The target is a YCII-related domain protein from Bacillota. Its binding site spans a loop, a helical stretch and neighboring strand residues, and the binder is an antibody Fv with VH and VL chains.

Target sequence: MPVQKAPKKHYLLKSQGPRRRDITKEERSIMDAHVAYWTEKMDAGIVLAFGPVHDPSGAYGVAIVEVDDENQVQALIADDPAVKVSLLRTESYPMLAVLPKK

Starting design: VH: EVQLEQSGAELMKPGASVKISCKATGYTRTKNHIEWIKQRPGHSLEWIGEINELIGYPYYNEKVKGKVTFTADASSNTAYMQLSSLTSEDSAVYYCAREEGDSLYWGQGTTLTVSS VL: DIELTQSPATLSVTPGDSVSLSCRASQSVKNNLHWYQQKSHESPRLLIKYASQLESGIPSRFSGSGSGTDFTLSINSVETEDFGVYFCQQDYRLPTTFGGGTKLDIK

Numbering runs sequentially along each chain rather than following an antibody scheme. All structures and binding effects here are model predictions, not experimental findings.

## Round 1

Problem: VH Glu50 (CDR-H2) and VL Asp91 (CDR-L3) form salt bridges with target Arg28 and Lys25, respectively, while VH Pro58 has no lasting contact. What does VH E50D/P58T with VL D91R do?

Solution: Predicted stability is about unchanged, and the starting design remains the baseline. The variant's pose is too uncertain to interpret.

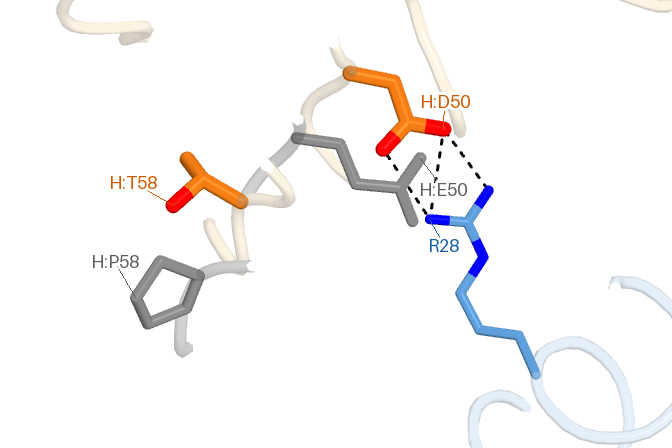
VH E50D/P58T near target Arg28, with old side chains gray, new ones orange and target residues blue. Throughout, dashed lines are the polar contacts of just the one model drawn; a bond that most other predictions lack is treated as absent in the text.

## Round 2

Problem: VH Leu54 (CDR-H2) rests against target Val35, and VL Tyr50 (CDR-L2) grazes target Lys25. How does VH L54V with VL Y50H fare?

Solution: The pair is predicted to be neutral and is set aside. Neither new residue holds a contact, suggesting that the old ones contribute little here.

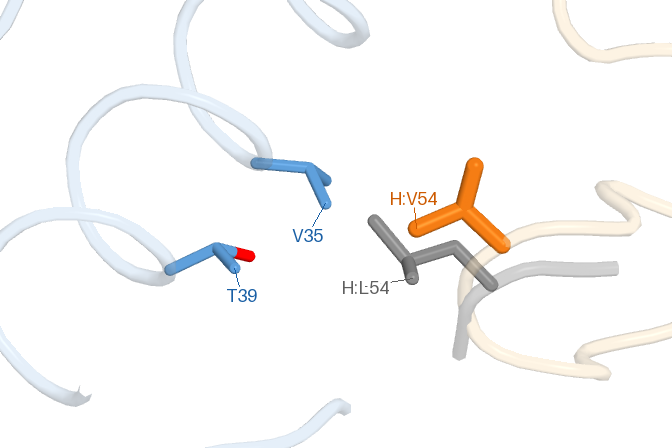
VH L54V with target Val35 and Thr39.

## Round 3

Problem: Near VH Leu54 and its Val35 contact, VH Tyr57 lies against target Arg20 and Pro52. What follows from VH L54Q/Y57F?

Solution: Modelled stability holds level, so the baseline stays. Gln54 only brushes target Thr39, while Phe57 keeps Pro52 and loses Arg20, apparently at little net cost.

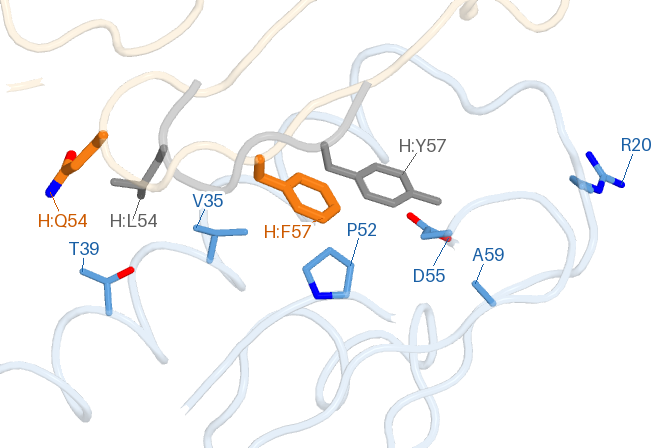
VH L54Q/Y57F with target Arg20, Val35, Thr39 and Pro52.

## Round 4

Problem: VL Tyr92 (CDR-L3) shares a backbone hydrogen bond with target Lys25. What if VL Y92D accompanies VH Y57F, at the Arg20 and Pro52 contact?

Solution: Together they are predicted to stabilize the complex, giving a new baseline. Phe57 packs against target Pro52 and Ala59, nonpolar partners suited to a ring without a hydroxyl. Asp92 keeps the backbone bond, VL Asn32 reaches Lys25, and VH Leu54 loosens from Val35. Neither replacement can be credited alone.

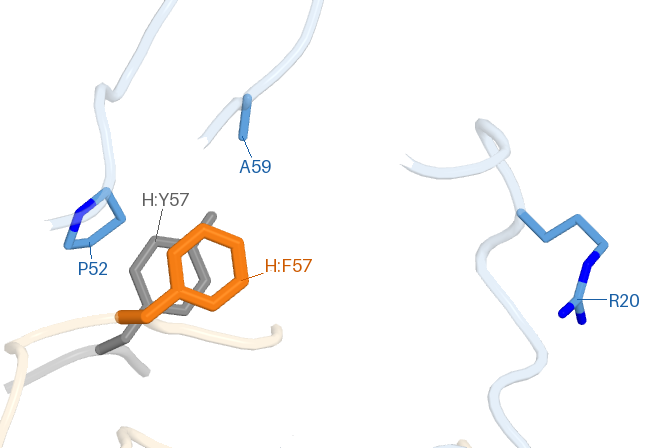
VH Y57F with target Arg20, Pro52 and Ala59.

## Round 5

Problem: VH Leu54 now skims target Val35 and Thr39, and VL Asn32 (CDR-L1) leans on target Lys25. What comes of VH L54F with VL N32Y?

Solution: This pair is predicted to destabilize the complex and is dropped. No reliable pose emerges to show why.

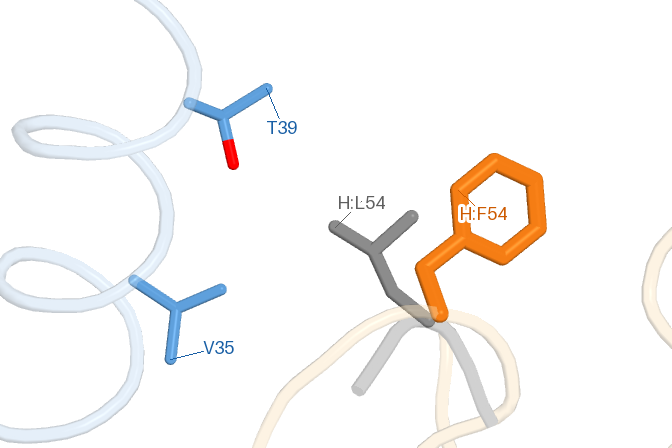
VH L54F, overlaid on the earlier design's pose, with target Val35 and Thr39.

## Round 6

Problem: VL Asn32 contacts target Lys25, while VL Thr96 (CDR-L3) has no steady partner. What is the effect of VL N32Y/T96L?

Solution: The model predicts a more stable complex, and both replacements join the baseline. Tyr32 packs against target Lys25 and Glu26 and hydrogen-bonds to the latter, while Leu96 grazes target Arg28. VL Lys30 gains a salt bridge to Glu26, and VL Arg93 meets target Asp22. These additions plausibly outweigh VL Asp92 now sitting near the like-charged Glu26.

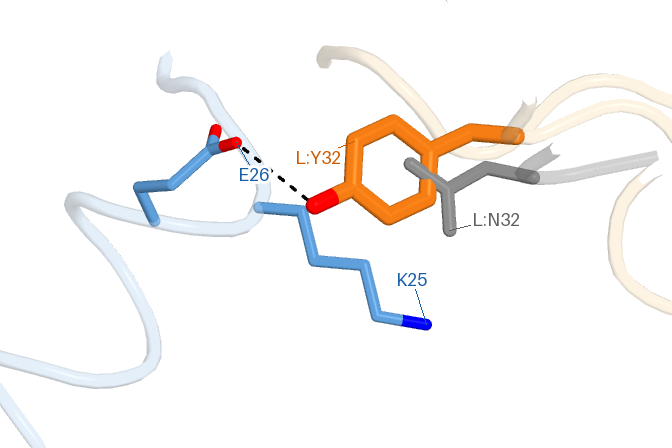
VL N32Y with target Lys25 and Glu26.

## Round 7

Problem: VH Tyr59 (CDR-H2) lightly touches target Ile23. VL Leu94 (CDR-L3) bonds to its backbone and packs against both it and Arg28. How does VH Y59D with VL L94F compare?

Solution: Destabilization is predicted, so the baseline stands. Phe94 keeps leucine's contacts and VH His33 gains Arg28, but Asp59 has no partner. VH Phe57 loses target Ala59 and VL Arg93 loses its packing against Asp22, which may explain the decline.

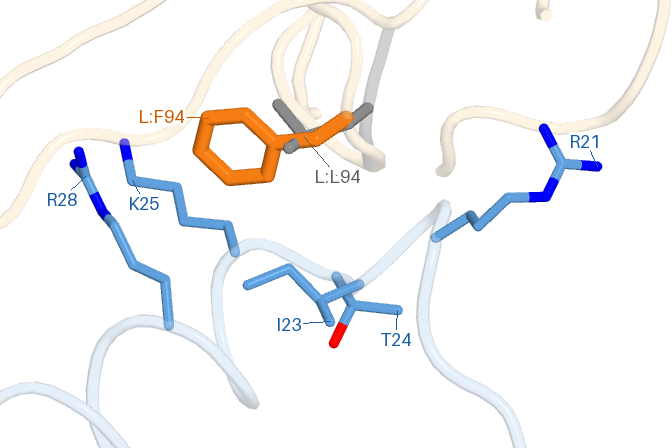
VL L94F with target Ile23 and Arg28.

## Round 8

Problem: VH Leu104 (CDR-H3) and VL Glu55 (CDR-L2) lack stable contacts, and VL Leu96 grazes target Arg28. What about VH L104Y with VL E55V/L96F?

Solution: Computed stability hardly moves, and none is kept. Phe96 packs more fully against Arg28 without evident benefit, while the other two stay unengaged.

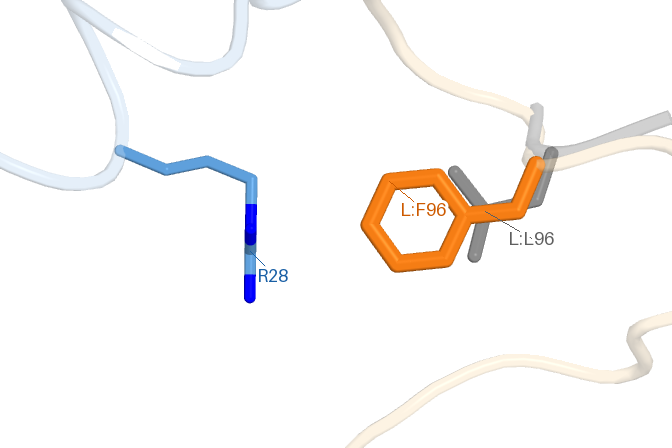
VL L96F with target Arg28.

## Round 9

Problem: VH Glu50 still pairs with target Arg28, and VL Asp91 with target Lys25. What happens with VH E50Q and VL D91S?

Solution: They are predicted to destabilize the complex severely and are discarded. Gln50 scarcely reaches Arg28, and Ser91 offers it a backbone hydrogen bond. Both salt bridges disappear, along with one from VH Glu35 to Arg28, so lost charge pairing is the likely cause. Round 1 altered both positions without a penalty, but on an earlier baseline and with an uncertain pose.

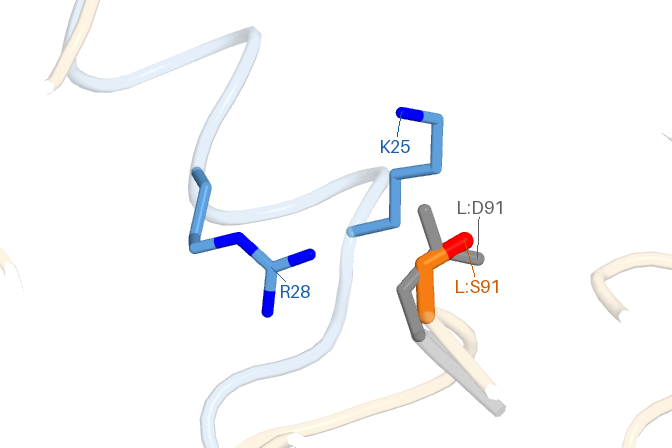
VL D91S with target Lys25 and Arg28.

## Round 10

Problem: VH Glu53 (CDR-H2), Gly101 and Leu104 (both CDR-H3) make no consistent target contact. What does VH E53T/G101S/L104Y bring?

Solution: The trio is predicted to stabilize the complex and becomes the baseline. Only Tyr104 reaches the target, brushing Lys25, so the contacts do not explain the gain.

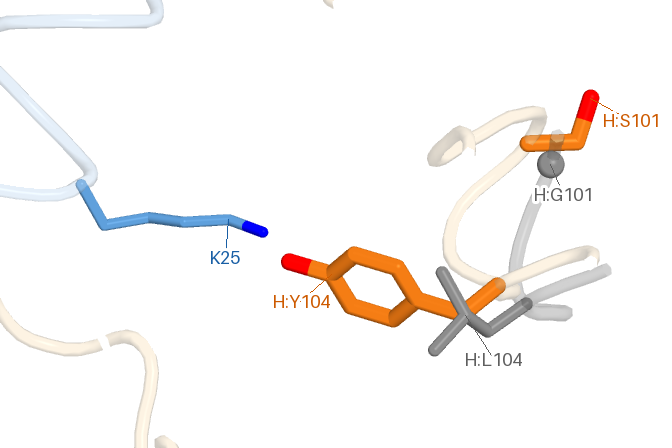
VH G101S/L104Y near target Lys25.

## Round 11

Problem: VH Leu54 skims target Val35 and Thr39, while VL Ser52 (CDR-L2) is unengaged. How does VH L54F with VL S52N perform?

Solution: Predicted stability rises, and both are carried forward. Phe54 packs against Val35, while Asn52 stays free. In CDR-H1, VH Arg29 gains a salt bridge to target Asp43, and VH Thr30 settles against target Ala36 and Thr39. This broader hold on the helix probably helps, though L54F's failure in round 5 suggests that context matters.

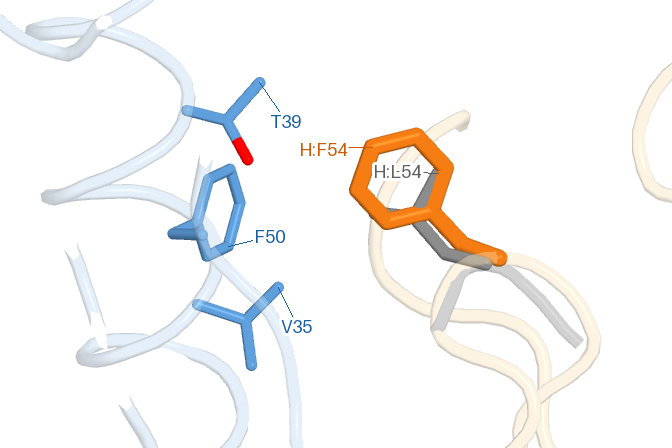
VH L54F with target Val35, Thr39 and Phe50.

## Round 12

Problem: VH Asn52 (CDR-H2) grazes target Asp32. VL Tyr32 holds target Lys25 and Glu26, and VL Asp92 bonds to the Lys25 backbone near Glu26. What results from VH N52D with VL Y32T/D92E?

Solution: The set is expected to destabilize the complex and is not adopted. Glu92 keeps the backbone bond, but Thr32 loses Glu26, and VH Asp52 puts negative charge beside target Asp32. VH Arg29 and Thr30 also lose their new contacts. Repulsion and lost contacts may both contribute.

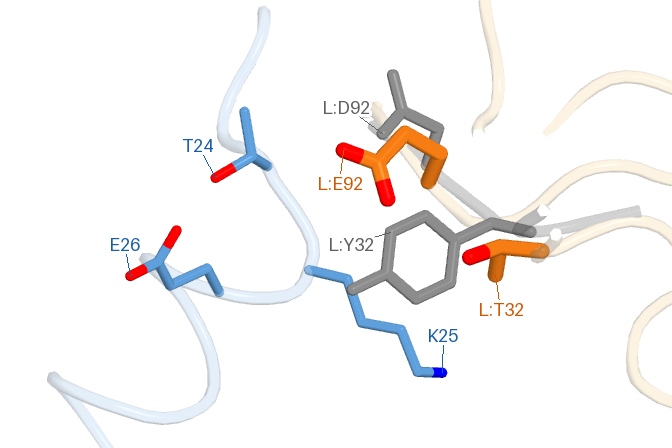
VL Y32T/D92E with target Lys25 and Glu26.

## Round 13

Problem: VH Phe54 and Ile55 both pack against target Val35. Where does VH F54G/I55R lead?

Solution: A large destabilization is predicted, leaving the baseline in place. Gly54 hardly reaches Val35. Arg55 instead contacts target Thr39 and pairs with Asp43, while VH Arg29 loses that partner and VH Thr30 loses Ala36 and Thr39. The new salt bridge apparently cannot repay these losses.

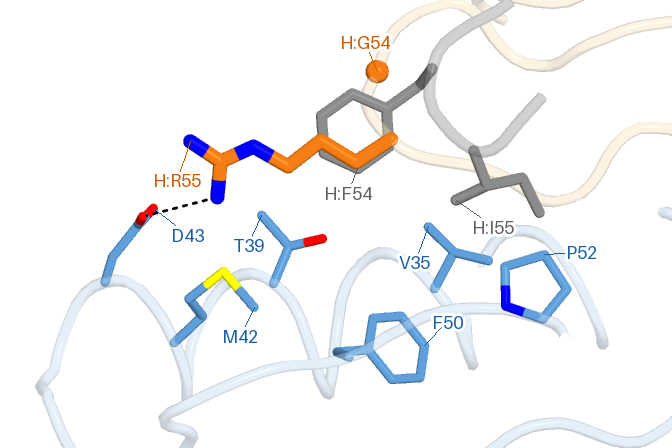
VH F54G/I55R with target Val35, Thr39 and Asp43.

## Round 14

Problem: VH Arg29 pairs with target Asp43, and VL Asp92 bonds to the Lys25 backbone near target Glu26. How does VH R29S with VL D92Y turn out?

Solution: The pair is predicted to destabilize the complex and is left behind. Tyr92 preserves the bond and removes the like-charge encounter with Glu26. However, Ser29 has no partner, and VH Thr30 and Lys31 lose helix contacts, suggesting that CDR-H1 loosens.

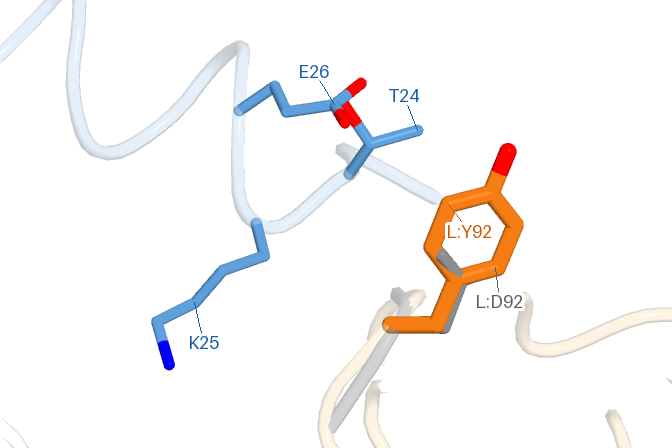
VL D92Y with target Thr24, Lys25 and Glu26.

## Round 15

Problem: VH Arg29 pairs with target Asp43, while VL Arg93 (CDR-L3) pairs with target Asp22 and packs against it and Thr24. What does VH R29P with VL R93S do?

Solution: Modelled stability falls sharply, and the baseline is retained. Pro29 makes no steady contact, Ser93 keeps only Thr24, and VH Thr30 and Lys31 again lose contacts. Removing salt bridges at both ends of the site probably accounts for much of the drop.

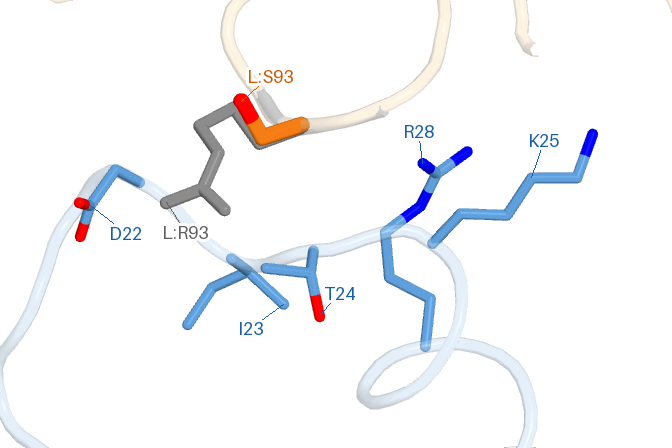
VL R93S with target Asp22 and Thr24.

## What the target wants

The best design comes from round 11 and carries VH E53T/L54F/Y57F/G101S/L104Y and VL N32Y/S52N/Y92D/T96L. It is predicted to form a far more stable complex than the starting design, with moderate confidence in the interface.

Final design: VH: EVQLEQSGAELMKPGASVKISCKATGYTRTKNHIEWIKQRPGHSLEWIGEINTFIGFPYYNEKVKGKVTFTADASSNTAYMQLSSLTSEDSAVYYCAREESDSYYWGQGTTLTVSS VL: DIELTQSPATLSVTPGDSVSLSCRASQSVKNYLHWYQQKSHESPRLLIKYANQLESGIPSRFSGSGSGTDFTLSINSVETEDFGVYFCQQDDRLPLTFGGGTKLDIK

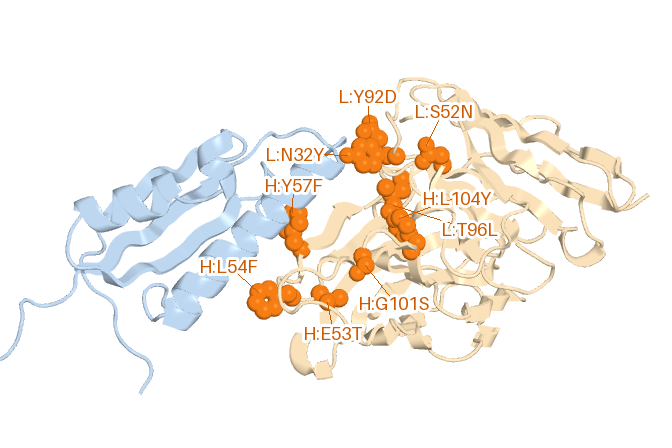
The final complex, with the target pale blue, the binder pale orange and side chains changed from the start as orange spheres.

The predictions favor complementary charges, although no replacement is tested alone. Acidic VH Glu50 meets target Arg28, VL Asp91 and VH Glu99 meet Lys25, and VH Glu62 meets Arg21. Basic VH Arg29, VL Arg93 and VL Lys30 meet target Asp43, Asp22 and Glu26, respectively.

They also favor nonpolar VH Phe54 and Ile55 at target Val35, VH Phe57 at Pro52 and Ala59, and VH Thr30 along the helix. VL Tyr32 supplies a ring and a hydroxyl for target Lys25 and Glu26. VL positions 92 and 94 bond through their backbones, and those bonds survive every side chain tried there.

The predictions argue against neutralizing the salt bridges, placing an acid beside target Asp32, or stripping both nonpolar side chains from Val35.